Reading a minibinder interface on a DUF2190 protein

The surface this binder covers is a patch of beta strands, with exposed hydrophobic side chains in the middle and loops carrying charged residues around the rim. It belongs to a DUF2190 domain-containing protein from Janthinobacterium. The binder, an 86-residue minibinder, lays its first and fourth helices across it.

Target sequence: MKHILLSLAFAASFVASPVHAEGAIIGKVVEVRIDFDGKGLVTFADTIVGTQPACAIAGYNHSMSFDAATAGGKAMYAMALLAKSSDATVYGMGKGTCVTYGVVEDASILFLK

Starting binder: SVAQIRRQMRRVAKDYAGEDSEASRRFLAAVERFIENPPTTDEGLDEAIEAMLEALRDGIADDGERNMLRRLFRIQLRALFAEMLQ

In silico complex, binder last:
């Protein structure tokens, strides 16, 4: 009895609330930036699609960040350079945080197809 | 915007199924059905996404890539879906 009522309330709650604030993009890389501390940006020709986190400001709505001081971020830097130099399409997703620069969504995946 | 999503989904169709293939046509038809009749529930959104993934099945290398595409489609289409519910 109680678990049935909880299930109905639970279902209604899911309909009312968004579960993710992440951006995504399928597109070409037009700029790759690396700063002296290893933090960097990959910038796409088109605007990031989806609901980016509130920390991501409009001035960077074409960009995602990475931290090349980490192994994963260094690999993302290399992938971004390859994508720009080869004019490859990137399937990119953000992770919904802005840790690297505070105002740019951190990249989760850069997939070169 | 709808225009961005159409443009990006046409690119997906080309990358995974090739131009002028039956798989490409099925995928893009699923995209257009979503745009014309957007779902009103998260279940409906997920059903539309699974239809899109099924159309591309032969071009998807493994479960990891399928899961990446599922997550990517959910991000893009949920934003459009949320706008339509205003």
């Amino acid at each position: 009895m109680k678990h049935i009522l909880l299930s109905l309330a639970f279902a209604a709650s899911f309909v009312a609330s968004p579960v993710h604030a992440e951006g995504a993009i399928i597109g070409k890389v037009v700029e790759v930036r690396i700063d002296f501390d290893g933090k960097g940006l990959v910038t796409f020709a088109d605007t990031i699609v989806g609901t980016q986190p509130a920390c991501a400001i409009a001035g960077y709505n074409h960009s995602m960040s990475f931290d090349a001081a980490t192994a994963g971020g260094k690999a993302m830097y290399a992938m971004a350079l390859l994508a720009k130099s080869s004019d490859a399409t990137v399937y990119g997703m953000g992770k919904g945080t802005c840790v690297t620069y505070g105002v740019v969504e951190d990249a989760s995946i850069l997939f070169l197809k | 915007s709808v225009a961005q999503i159409r443009r990006q989904m046409r690119r997906v169709a080309k990358d995974y199924a090739g131009e002028d293939s039956e798989a490409s046509r099925r995928f893009l038809a699923a995209v257009e059905r979503f745009i014309e009749n957007p779902p009103t529930t998260d279940e409906g959104l997920d059903e539309a996404i699974e239809a899109m993934l099924e159309a591309l099945r032969d071009g998807i290398a493994d479960d990891g890539e399928r899961n990446m595409l599922r997550r990517l489609f959910r991000i893009q289409l949920r934003a459009l879906f949320a706008e339509m519910l205003q």

All structures and binding effects here are computed, not measured. Each variant mutates the working design, meaning the best binder so far.

1. Val12Trp and Glu65Tyr put aromatic rings on both contact helices. Val12 rests on target Tyr91, while Glu65 touches target Phe111 and forms a salt bridge with Lys113. Claim: this variant binds better than the starting design. Agree or disagree? Prediction: disagree; it binds far worse. It cannot be placed reliably on the target, so its contacts are unknown. Crowding or a lost salt bridge could be responsible, and both mutations are dropped.

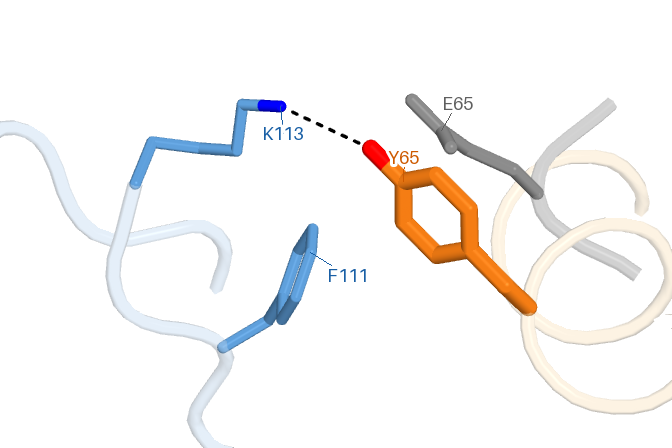
Glu65Tyr beside target Phe111 and Lys113, with the old side chain gray, the new one orange and target residues blue. Each close-up shows one of several predicted models, with close polar atoms joined by dashes; the text counts only contacts that most of the models share.

2. Ile5Val and Arg11Leu both alter helix 1. Ile5 grazes target Val49; Arg11 touches target Ile26, hydrogen-bonds to Thr89 and lies near Lys28. Does the binder become less sticky? Prediction: no, it becomes stickier. Val5 makes no lasting contact, and Leu11 lies against target Ile26 and Thr89. Removing a positive charge near the target's lysine may help, though the two mutations are not tested separately. Both enter the working design.

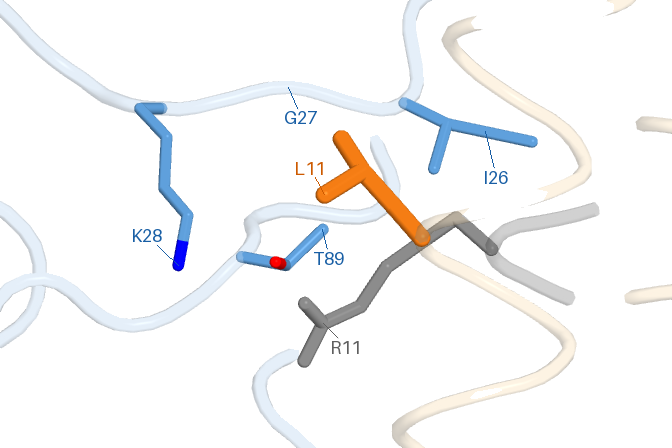
Arg11Leu with target Ile26, Gly27, Lys28 and Thr89.

3. Ile60Asp replaces a binder loop residue that just reaches target Lys113. True or false: binding changes very little. Prediction: true. Asp60 forms a salt bridge and a backbone hydrogen bond with that lysine, but binder Gly59 loses its own bond to it. The gains and losses may cancel, and Ile60 stays.

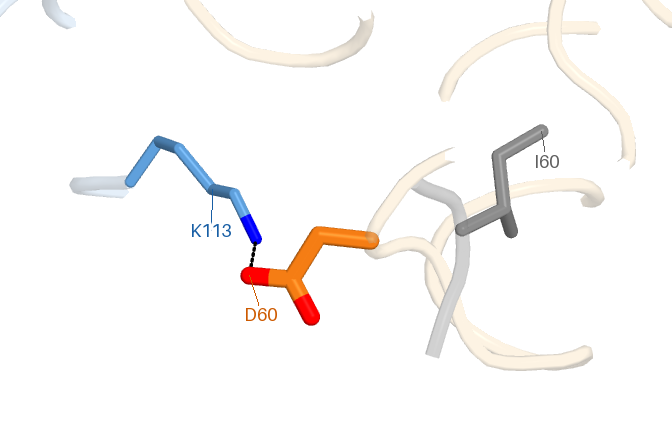
Ile60Asp near target Lys113, with the old binder laid onto the new pose.

4. Leu11Tyr enlarges the residue lying on target Ile26 and Thr89, and Thr40Phe changes a loop residue with no stable target contact. Would binding suffer? Prediction: no, it would improve. Tyr11 meets target Gly27, Lys28 and Thr89, while Phe40 stays off the interface. Packing also shifts along helix 4, and the contacts do not settle which mutation matters. Both are carried forward.

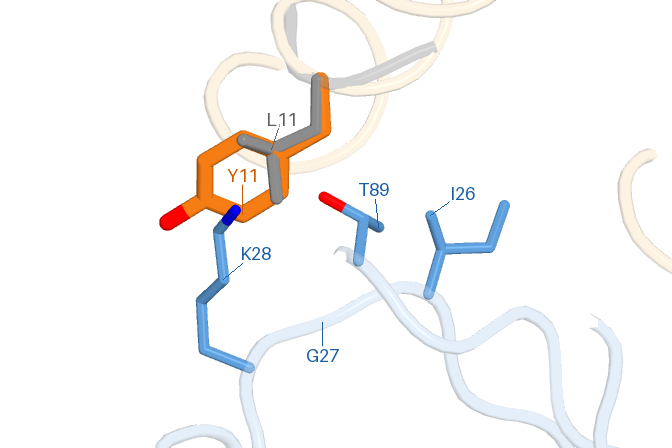
Leu11Tyr with target Ile26, Gly27, Lys28 and Thr89, the old binder overlaid on the new pose.

5. Gln4Val comes with Ala79Met. Gln4 touches target Asp46 and hydrogen-bonds to the Thr47 backbone; Ala79 skims target Val49 and Gly50. Claim: this variant outbinds the working design. Agree or disagree? Prediction: disagree; it binds worse. Val4 loses the hydrogen bond and only brushes the target loop, while Met79 presses against that loop's Val49 and Gly50. The longer side chain may fit poorly there, although valine could share the blame. Neither is kept.

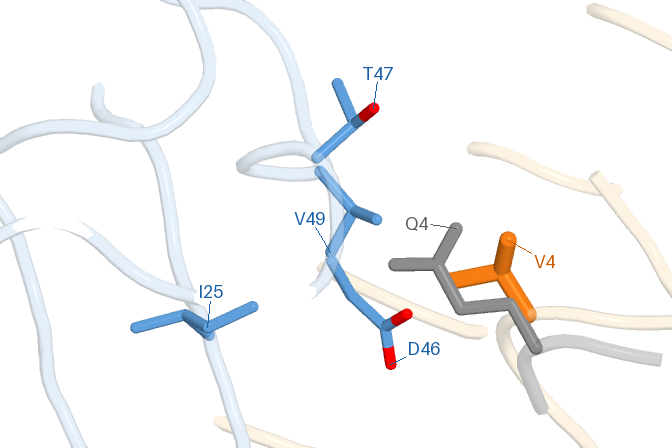
Gln4Val with target Ile25, Asp46, Thr47 and Val49.

6. Val12Tyr changes a residue seated on target Ile26 and Tyr91. Does the binder lose stickiness? Prediction: yes, it becomes far less sticky. Tyr12 has the same partners, but neighboring contacts rearrange, and binder Gln8 loses its hydrogen bond to the target's Ile26 backbone. A large ring probably disturbs the seating of helix 1, which would also fit the earlier tryptophan variant. Val12 stays.

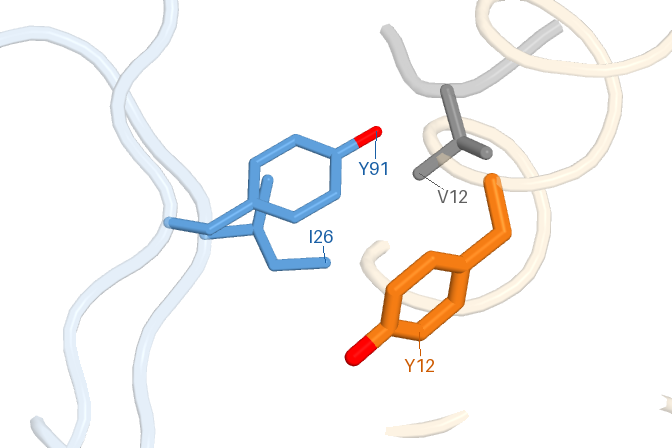
Val12Tyr against target Ile26 and Tyr91.

7. Gln76Leu and Leu85Met lie in helix 4, where Gln76 touches target Val49 and Leu85 has no regular target partner. True or false: the pair makes little difference to binding. Prediction: true. Leu76 reaches target Ile26 as well as Val49, and Met85 remains out of contact. Binder Phe73 lets go of target Ile26, so hydrophobic contact may simply be redistributed. The working design is unchanged.

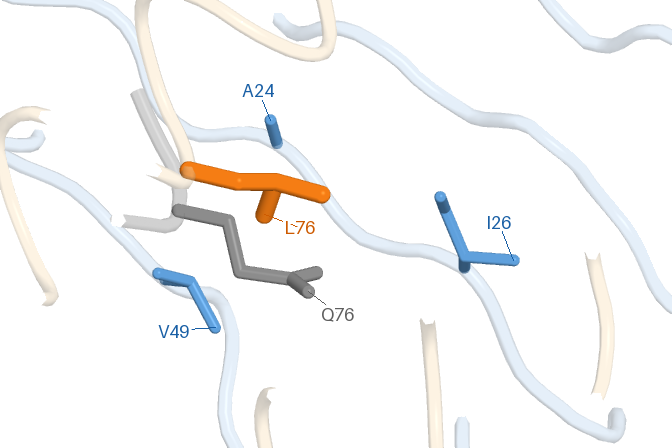
Gln76Leu with target Ala24, Ile26 and Val49.

8. Met9Tyr replaces a helix 1 residue that has no persistent contact with the target. If it were made, would binding suffer? Prediction: no, binding would actually improve. Tyr9 settles against target Ile26, while binder Gln4 and Gln8 gain hydrogen bonds to target Thr47 and Asp46, respectively. The ring plausibly extends the hydrophobic interface and steadies its polar neighbors. Tyr9 joins the working design.

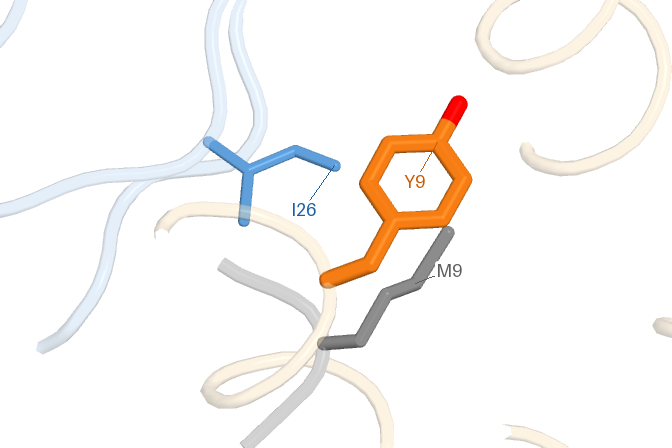
Met9Tyr beside target Ile26.

9. Tyr11Leu restores leucine where tyrosine now spans target Ile26, Gly27, Lys28 and Thr89. Claim: this makes a better binder. Agree or disagree? Prediction: disagree; it is about equal. Leu11 touches only target Ile26 and Thr89, so the ring's extra reach appears to add little here. That is a reason not to credit variant 4 to tyrosine alone. The working design retains Tyr11.

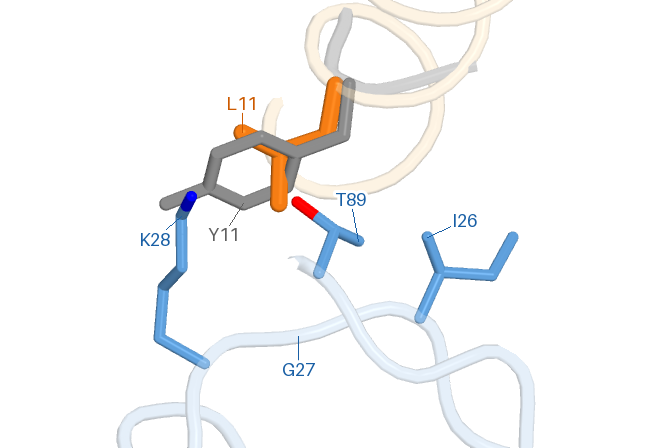
Tyr11Leu with target Ile26, Gly27, Lys28 and Thr89.

10. Asp15Leu is paired with Ala79Arg. Asp15 hydrogen-bonds to target Tyr91 and touches Lys113, while Ala79 sits on target Gly50. Is this variant less sticky toward the target? Prediction: yes, much less. Leu15 contacts target Thr89, Tyr91 and Lys113 without the hydrogen bond. Arg79 still meets target Gly50, but other helix 4 residues lose contacts with target Ala24 and Met93. Lost polar pairing, added bulk or both may explain the result, and neither mutation is kept.

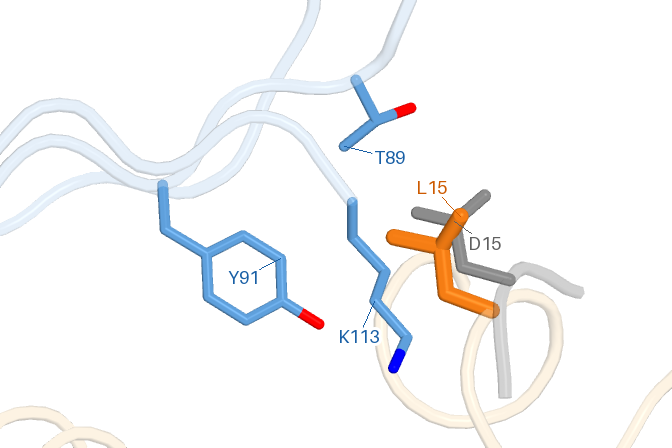
Asp15Leu with target Thr89, Tyr91 and Lys113.

11. Ile75Val and Ala79Ser sit a turn apart. Ile75 covers target Glu22, Gly23, Ala24 and Met93, and Ala79 meets target Gly50. True or false: binding hardly changes. Prediction: true. Val75 gives up only target Met93, and Ser79 keeps alanine's contact. Both positions seem to tolerate modest changes in size, and the working design stands.

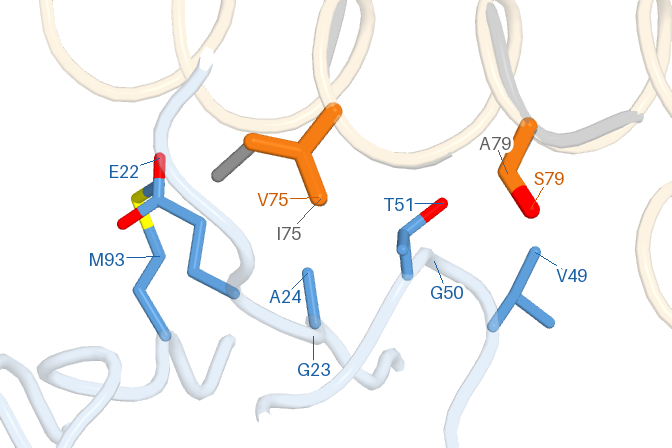
Ile75Val and Ala79Ser with target residues including Glu22, Ala24, Gly50 and Met93.

12. Gln4Ala and Tyr16Phe each remove a polar group. Gln4 hydrogen-bonds to target Thr47 and touches Val49; Tyr16 leans on target Tyr91 and Lys113. Would binding suffer? Prediction: no, it would hold steady. Ala4 scarcely reaches the target, while Phe16 keeps the same partners. Gln4's hydrogen bonds and Tyr16's hydroxyl therefore look dispensable. The variant is not carried forward.

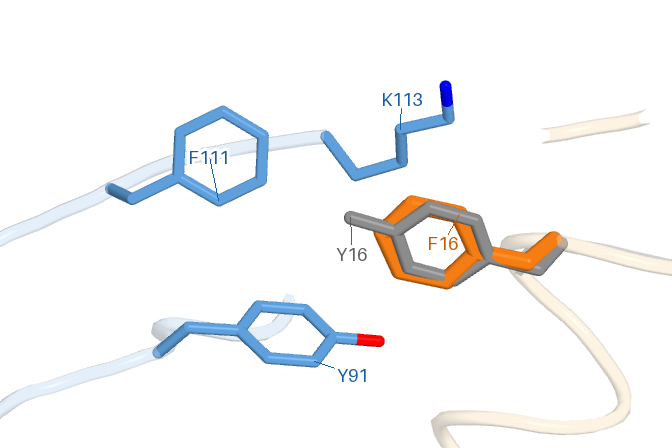
Tyr16Phe with target Tyr91, Phe111 and Lys113.

13. Phe81Leu shrinks a helix 4 residue with no sustained target contact. Claim: this variant beats the working design. Agree or disagree? Prediction: disagree; binding is about equal. Leu81 also stays clear of the target, which probably explains the result. Phe81 remains.

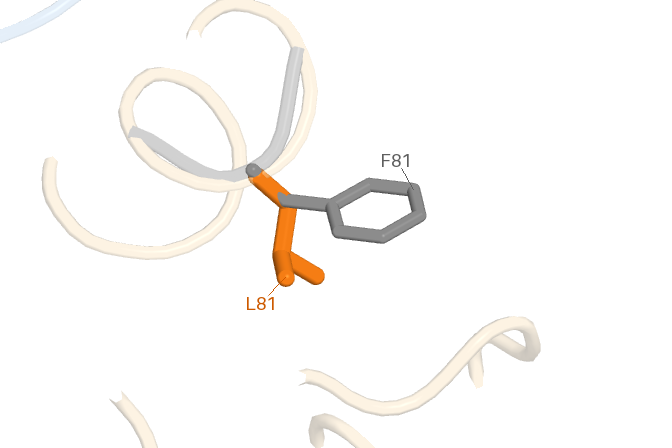
Phe81Leu, with no target residue near enough to draw.

14. Asp15Phe and Tyr16Val change neighbors that both touch target Tyr91 and Lys113, with Asp15 hydrogen-bonded to the former. Does the binder become less sticky? Prediction: yes, by a wide margin. Phe15 touches only target Thr89, and Val16 only target Lys113. Binder Val12 also leaves target Tyr91, suggesting that helix 1 has lost an important foothold. Both mutations are discarded.

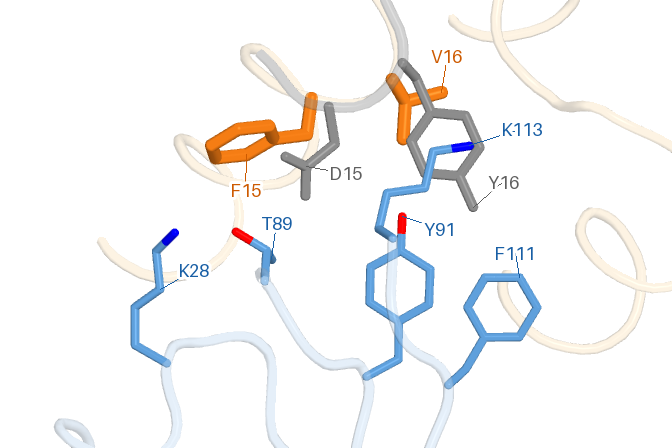
Asp15Phe and Tyr16Val with target Lys28, Thr89, Tyr91, Phe111 and Lys113.

15. Arg7Lys swaps the residue that forms a salt bridge with target Asp46. True or false: binding stays much the same. Prediction: true. Lys7 preserves the bridge, so either positive side chain seems to serve, even though nearby hydrogen bonds are lost. The working design keeps Arg7.

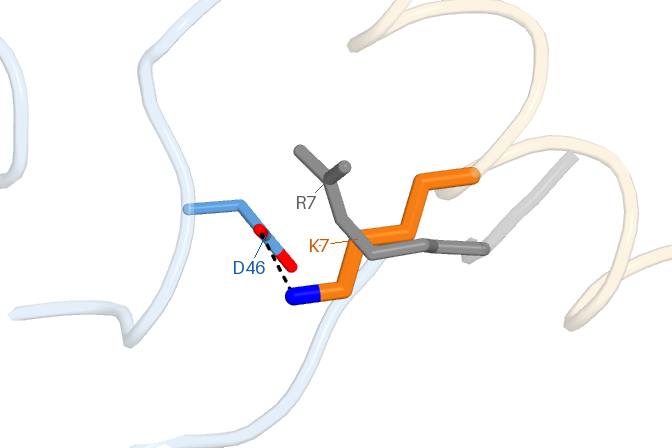
Arg7Lys beside target Asp46.

16. Gln8Leu accompanies Ile75Phe. Gln8 hydrogen-bonds to target Asp46 and the backbones of Ile26 and Thr47; Ile75 lies over target Glu22, Gly23, Ala24 and Met93. Would binding suffer? Prediction: yes, it would. Leu8 still touches target Ile26 and Asp46, but its side chain cannot hydrogen-bond. Phe75 trades target Gly23 for Gly50. The lost bonds are a plausible cause, though the larger ring may contribute, and neither mutation is kept.

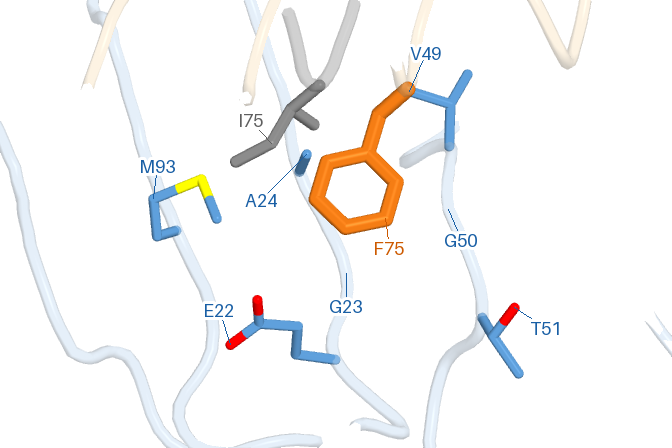
Ile75Phe with target residues including Glu22, Gly23, Ala24, Gly50 and Met93.

The best design in the series is variant 8, which differs from the start by Ile5Val, Met9Tyr, Arg11Tyr and Thr40Phe. It is predicted to bind far better than the start, and its interface is modelled with confidence.

Final binder: SVAQVRRQYRYVAKDYAGEDSEASRRFLAAVERFIENPPFTDEGLDEAIEAMLEALRDGIADDGERNMLRRLFRIQLRALFAEMLQ

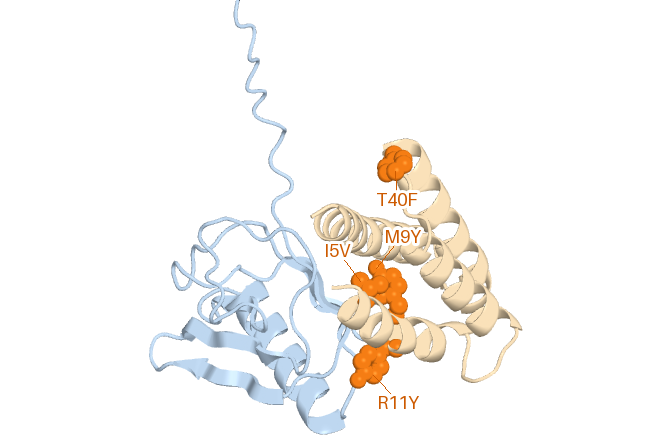
The final complex, with the target pale blue, the binder pale orange and side chains that differ from the start as orange spheres.

So what does this target want? The predictions favor hydrophobic cover over its Ile26, Tyr91 and Met93. On the binder's first helix, that means a compact valine at 12, tyrosine at 9, and an uncharged leucine or tyrosine at 11, near target Lys28. On the fourth helix, Met68, Leu69 and Leu72 supply modelled packing, though they are never varied, and position 75 accepts isoleucine or valine.

Around that center, the favored designs keep binder Gln8 bonded to the target backbone, Asp15 bonded to target Tyr91, an aromatic ring at 16 and a small residue at 79, all preferences inferred from paired mutations. They also match the rim's charges, with binder Arg7 or Lys7 facing target Asp46, binder Glu65 facing target Lys113, and binder Arg71 facing target Glu22.

The predictions argue most directly against a large ring at 12, and more tentatively against hydrophobic replacements at 8 and 15 or long side chains at 79. They give no reason to chase extra contacts for their own sake, since even a new salt bridge can leave computed binding where it was.